Nanobody variants against an alphaproteobacterial phosphatase-like domain

The target is a beta-lactamase hydrolase-like protein from Alphaproteobacteria, represented here by what may be just its phosphatase-like domain. The binding site is made of several loops and the helices beside them, and the binder is a 119-residue nanobody (VHH). All structures and outcomes described here are computed, and none comes from an experiment.

Target sequence: MTDFRRVTDDLSVSPQIRVEDVEEAARQGFRTIINNRPDGETPDQPPSREIEAAAQAAGLAYFHIPVTGGPTPQQVETTGKVLADAARPVLAFCRSGTRSIVTWSLCQAASGARPRDELVELGRQAGYDLSGVLGG

Starting nanobody: EVQLLESGGGLVQPGGSLRLSCAASGRSISDFALAWFRQAPGKERELVSEIWWNGITNYADSVKGRFTISRDNSKNTLYLQMNSLKPEDTAVYYCNAWRERGGRLNLYWGQGTLVTVSS

Predicted starting complex, target first:
Amino acid sequence: MTDFRRVTDDLSVSPQIRVEDVEEAARQGFRTIINNRPDGETPDQPPSREIEAAAQAAGLAYFHIPVTGGPTPQQVETTGKVLADAARPVLAFCRSGTRSIVTWSLCQAASGARPRDELVELGRQAGYDLSGVLGG
Amino acid sequence: EVQLLESGGGLVQPGGSLRLSCAASGRSISDFALAWFRQAPGKERELVSEIWWNGITNYADSVKGRFTISRDNSKNTLYLQMNSLKPEDTAVYYCNAWRERGGRLNLYWGQGTLVTVSS
């Protein structure tokens, strides 16, 4: 059973996915996977290379942008470029989805695509509290 | 609220040692993951080492065997013992504390302490 948490029409976030969840993401219509989790955080964590192989087999684009703690400014910039060009909708994951939605929200704020209050509310509806990161 | 304050930086000759400290105030950081990052001039900030609440540690390849991260929860303090220092270790070193809980990222950075390795 997957726990893909919709944030917008174009983005969902998730806790750690399993290799078999990639096929389900494809069935649900996702076209791109972003992995925000560094390899080796826990012993039972699927390595990025195994998720990537499953994504390729399912015809999904795959990006590994590992975030420790909060994203660096460079990672926000890199993620913004990936999101601008990626086939949509995008599924982004880390351990709990928190780093993924934080990174996305900082990209949105930096580009001016959405106001801070909207980003906080989108986070809340998806089960996340972005008020601390977005200045609130 | 957590405030992080680094100390122990300075000028040292190649092959020397320094011990960095990061004192946390405001509340206990015992359930936080703690890390040292560094940023050399003109480079991106990079992870040096991290230590989790359960004692698991990780090191960048460039510092393995030379640097030792540790934490003392009773003093609310993170340490980095740096031995066999090289000119490429010259950077501002930042203390970092983070925790994911209830869909919220609590994230704190120190102001940094400069380490210069030069003859």

Residues are numbered sequentially along each chain, without an antibody numbering scheme. In the starting model, CDR3 makes most of the contacts. Its Trp98 and Leu107 lie along the target's Thr68 to Gly70 loop, Glu100 reaches target Ser96, Thr98 and Arg99, and Leu105 meets target Val102. The binder's Gly103 and Arg104 engage target Asp129. Outside CDR3, binder Trp52 touches target Glu41, and binder Glu44 touches target Gln74. Each variant is made from, and compared with, the best design so far, called the template.

G102P ranks far lower than the template. The binder's Gly102, in CDR3, only grazes target Gly127, and with proline the complex can no longer be modelled reliably. The loop may need a backbone shape that glycine allows and proline forbids.

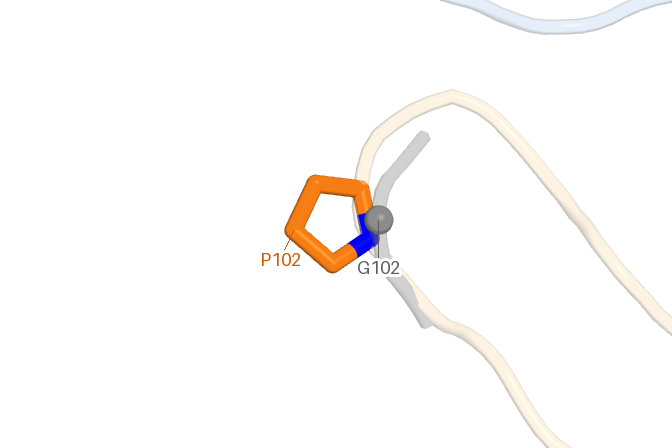
G102P laid onto the template's pose, with the old residue in gray and the new one in orange; target residues, blue in these close-ups, are too distant to appear here. The close-ups each come from a single predicted structure, whose polar contacts are dashed; the text follows the consensus of the predictions, so the two can differ.

W52L+E100H scores far below the template. In the template, CDR2 Trp52 rests against target Glu41, while Glu100 hydrogen-bonds to target Ser96 and forms a salt bridge with target Arg99. The variant has no dependable pose. Histidine lacks the negative charge that suits this spot, though the smaller side chain at 52 may share the blame.

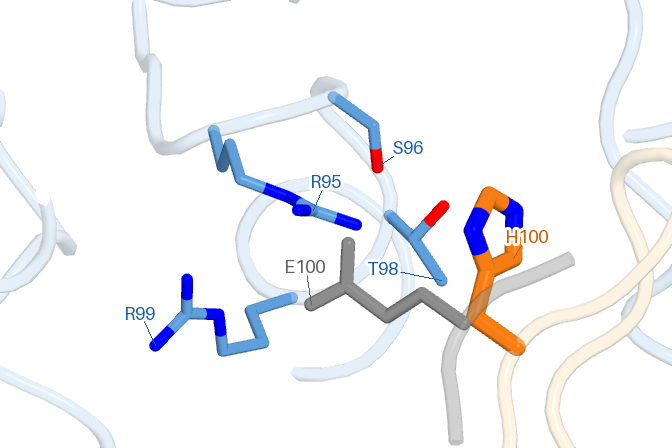
E100H beside target Arg95, Ser96, Thr98 and Arg99.

E50K+R104G is predicted to bind more weakly. Lys50 in CDR2 makes fuller contact with target Thr68 than glutamate did, but Gly104 gives up the arginine's salt bridge to target Asp129 and hydrogen bond to Ser131. The pose shifts, bringing the framework against target Thr72 to Gln74 while binder Trp52, Trp98 and Glu100 lose contacts. This suggests that Arg104 helps hold the loop in place.

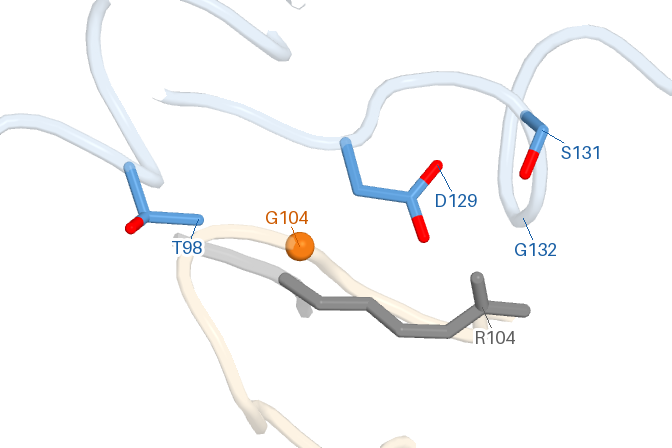
R104G with target Thr98, Asp129, Ser131 and Gly132.

G103K+R104P ranks far worse, and its placement on the target is uncertain. Both replaced residues bind target Asp129 in the template, Gly103 through a backbone hydrogen bond and Arg104 through its charge. Proline removes that charge and constrains the neighbouring backbone, a plausible cause that cannot be separated from the lysine's effect.

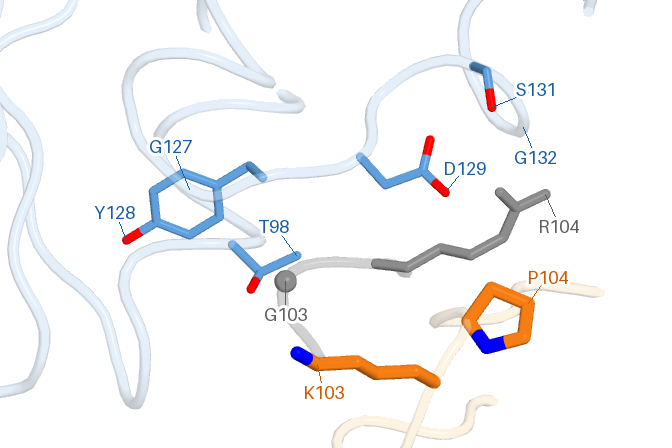
G103K+R104P laid onto the template's pose, near target Tyr128, Asp129 and Ser131.

N58R is predicted to bind more tightly and becomes the template. Asn58 in CDR2 has no lasting contact with the target, whereas the longer arginine hydrogen-bonds to the backbone of target Asp39. Binder Leu105 also gains contact with target Val133. The extra reach probably helps, and with only one replacement made, the gain belongs to it.

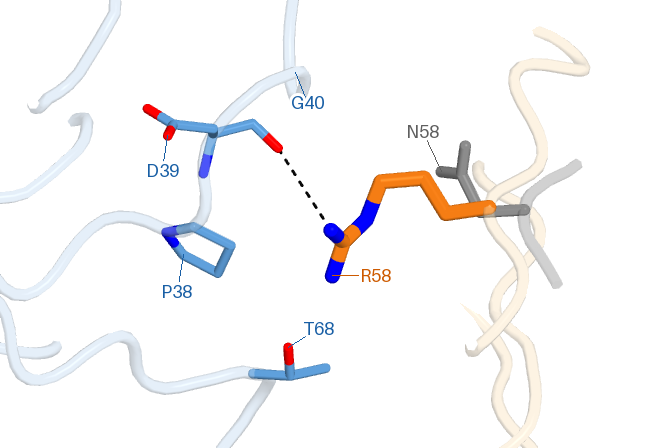
N58R near target Pro38, Asp39 and Gly40.

G103R+L107F ranks higher, and both replacements are carried forward. Arg103 keeps the backbone hydrogen bond to target Asp129 and adds contact with Tyr128, although it sits near the like charge of target Arg5. Leu107 touched target Gly69 and Gly70, whereas Phe107 spans Gly70, Pro71, Leu106 and Val133, a nonpolar patch well suited to an aromatic ring. Elsewhere, binder Glu100 gains a hydrogen bond to target Thr98, while binder Trp52 and Trp98 lose contacts. Either replacement, or both, could account for the gain.

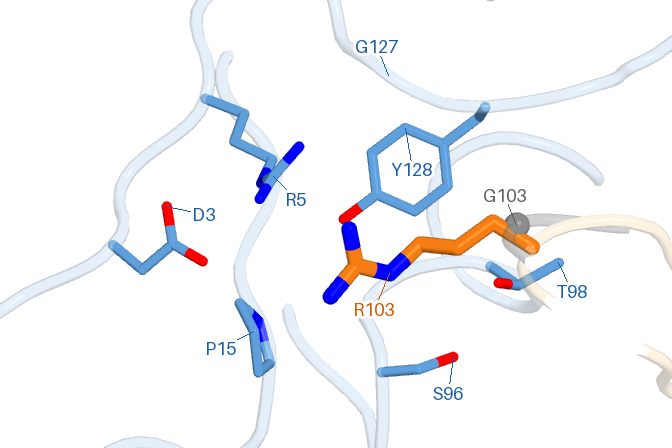
G103R with target Arg5, Ser96, Gly127 and Tyr128 among its neighbours.

R99L+N106D scores above the template and takes its place. The binder's position 99 has no regular target contact before or after, and 106 only brushes target Gly132 in either form. Binder Trp98 regains target Thr68, and Arg104 regains its hydrogen bond to Ser131 while leaving Gly132. The replaced residues' own contacts do not explain the result, so an indirect effect on CDR3 shape or charge is possible.

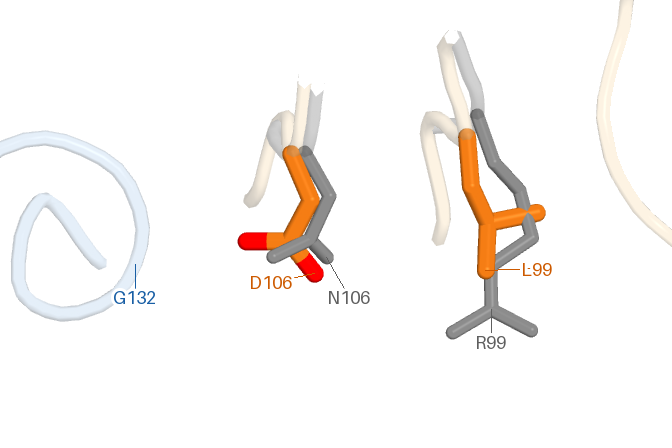
R99L+N106D, with target Gly132.

E100L+G102S ranks far lower and yields no trustworthy model of the complex. In this template, Glu100 pairs with target Arg95 and hydrogen-bonds to Ser96 and Thr98, none of which a leucine side chain can do. Serine also replaces the flexible Gly102, which lightly touches target Thr98, so the loop shape may suffer too.

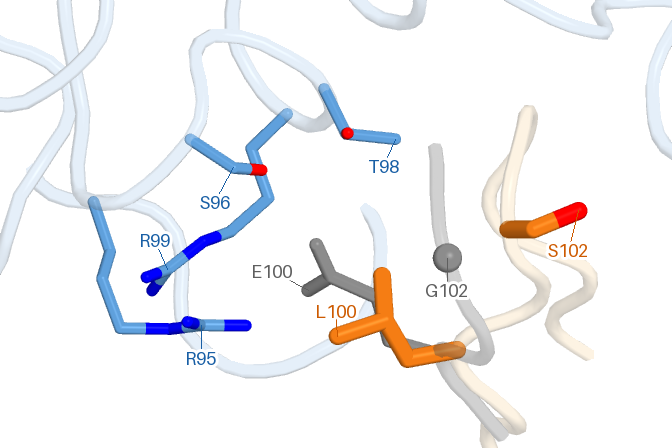
E100L+G102S laid onto the template's pose, by target Arg95, Ser96, Thr98 and Arg99.

R104A+L105I is predicted to bind far more weakly. Ala104 still touches target Asp129, but the salt bridge and the hydrogen bond to Ser131 are gone. Ile105 lies against target Gly69 and Thr98 instead of Val102. Both the lost polar bonds and the displaced nonpolar contact may contribute.

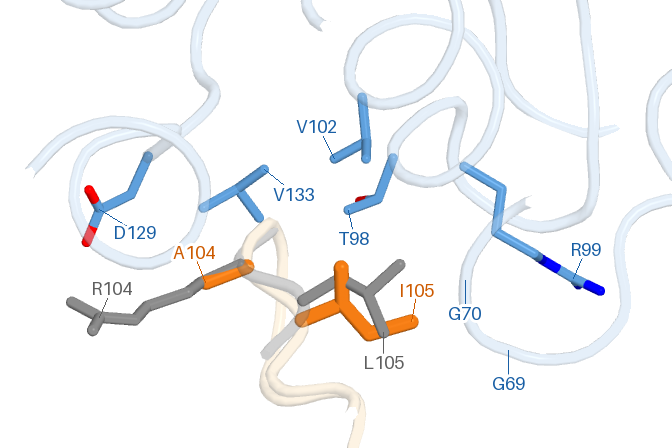
R104A+L105I with target Gly69, Thr98, Val102 and Asp129.

W98N+D106T scores far below the template. The binder's Trp98 covers target Thr68 and Gly69, while asparagine reaches only Gly69, and Thr106 loses the faint contact with target Gly132. Binder Trp52 gains contacts, but framework Glu44, Arg45 and Leu47 lose theirs with target Gln74, Thr72 and Thr68. A broad ring at 98 may help seat the nanobody on this loop, although the change at 106 could also matter.

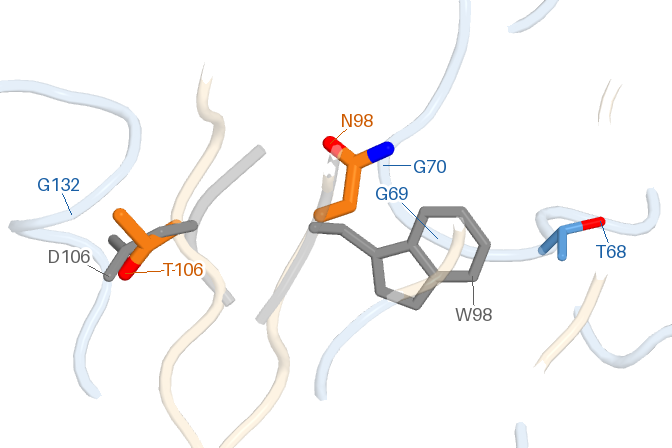
W98N+D106T with target Thr68, Gly69, Gly70 and Gly132.

N96T ranks about level with the template, which is retained. The binder's Asn96, at the base of CDR3, only skims target Thr68, and threonine makes no consistent contact. That marginal touch appears to be worth little.

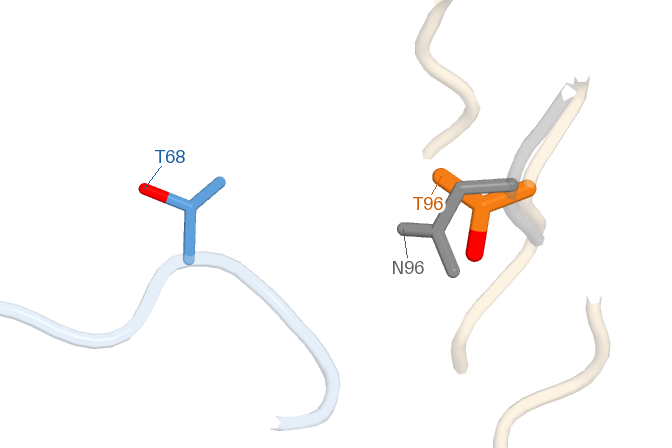
N96T next to target Thr68.

E100V+L105F ranks far worse. Valine drops out of the interface, forfeiting Glu100's bonds to target Arg95, Ser96 and Thr98. Phe105 keeps target Val102 and spreads over Gly69, Gly70, Thr98 and Arg99. The wider contact apparently cannot make up for the lost polar bonds, and its own effect is unknown.

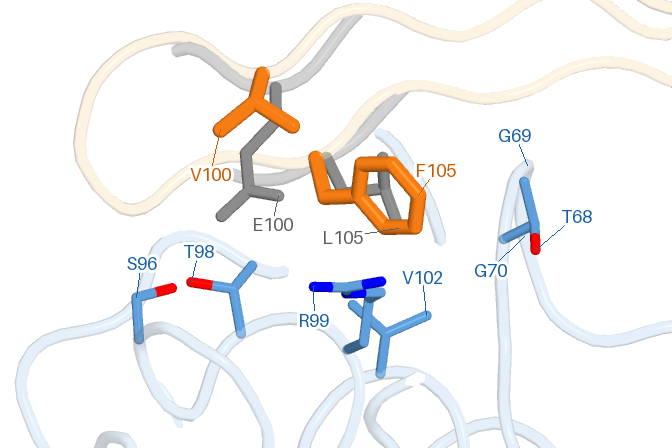
E100V+L105F with target Gly69, Ser96, Thr98, Arg99 and Val102.

R58W+W98Y scores about the same as the template and is not adopted. By now Arg58 only grazes target Gly40 and Glu41, and tryptophan there finds no stable partner. Tyr98 keeps target Gly69 but not Thr68, and binder Asn96 also comes to rest on Gly69. Some framework contacts are lost, as in the Asn98 variant, yet the ranking holds, which suggests that another aromatic ring can serve at 98.

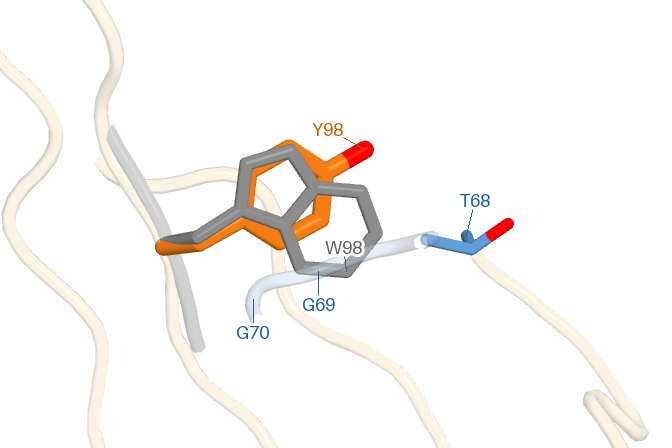
W98Y against target Thr68, Gly69 and Gly70.

R103K+R104Y is predicted to bind more weakly. Lys103 keeps the arginine's contacts and adds target Ser96 and Gly127. Tyr104 lies against target Asp129 and Gly132 but has neither the salt bridge nor the hydrogen bond to Ser131. Binder Glu100 also loses its hydrogen bonds to target Ser96 and Thr98. As before, added surface contact does not seem to replace these polar bonds.

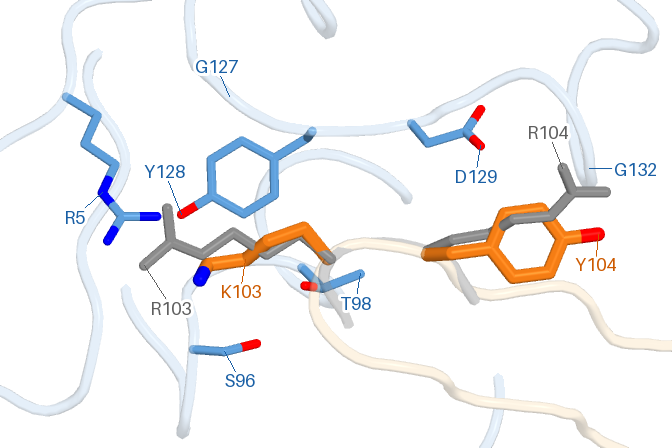
R103K+R104Y with target Arg5, Tyr128, Asp129 and Gly132.

W98T+L105D ranks far lower, with no reliable bound arrangement. Threonine removes the ring that covered target Thr68 and Gly69, and aspartate puts a charge where leucine met the nonpolar target Val102. Either could undermine the interface.

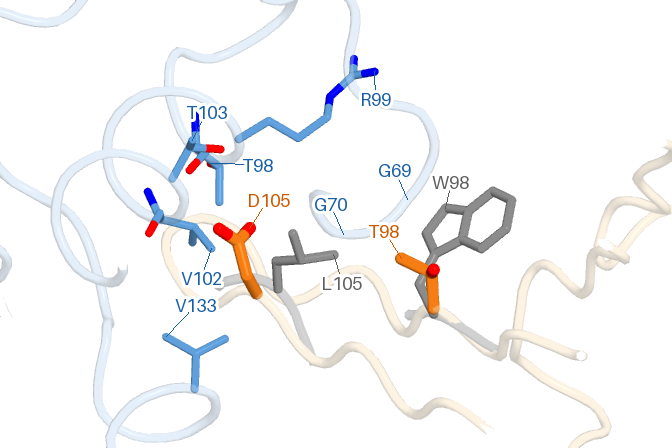
W98T+L105D laid onto the template's pose, near target Gly69, Gly70, Val102 and Val133.

N96F+R103Y ranks about even with the template, which stays. Phe96 trades the slight touch on target Thr68 for contact with Gly69 and Gly70. Tyr103 keeps target Tyr128 and the backbone bond to Asp129, adds Ser96, and meets Arg5 without charge repulsion. These changes look favorable, so the contacts do not explain the lack of gain.

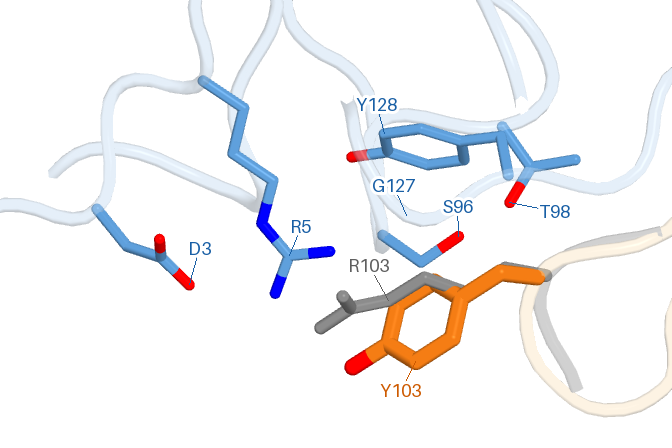
R103Y with target Arg5, Ser96 and Tyr128.

The best design overall is N58R+R99L+G103R+N106D+L107F. It ranks far better than the starting nanobody, and its interface is predicted with confidence.

Final nanobody: EVQLLESGGGLVQPGGSLRLSCAASGRSISDFALAWFRQAPGKERELVSEIWWNGITRYADSVKGRFTISRDNSKNTLYLQMNSLKPEDTAVYYCNAWLERGRRLDFYWGQGTLVTVSS

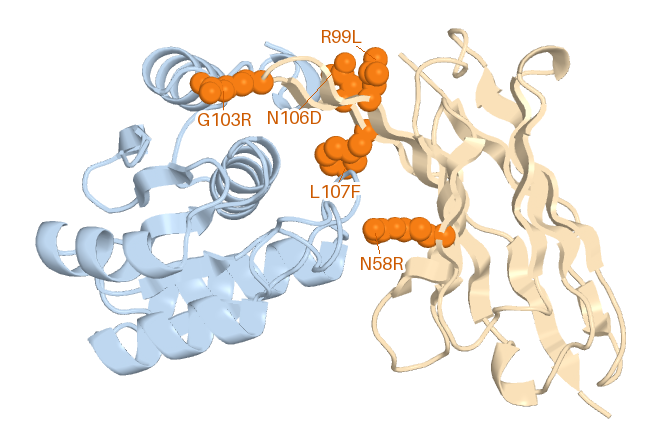
The whole final complex, with the target in pale blue, the binder in pale orange and the side chains that differ from the start as orange spheres.

The predictions favor a CDR3 with two charged anchors: Glu100 facing target Arg95, Ser96 and Thr98, and Arg104 facing target Asp129 and Ser131. Every variant that replaces either ranks lower, though each also carries a second replacement. Around the anchors, the models favor an aromatic ring at 98 over target Gly69, leucine at 105 against target Val102, and phenylalanine at 107 on the patch formed by target Pro71, Leu106 and Val133. Framework Phe37, Glu44, Arg45, Leu47 and Trp109 complete the interface along target Thr68 and Thr72 to Gln74.

Binder position 103 appears to accept arginine or tyrosine beside target Tyr128, with its backbone bonded to Asp129, and position 96 is also tolerant. Arg58 helps when introduced but seems less important in the final pose, while Leu99 and Asp106 are favored as a pair despite little direct contact. The predictions argue against proline at 102, removing either anchor's charge, a small polar residue at 98 and, less certainly, a charge at 105.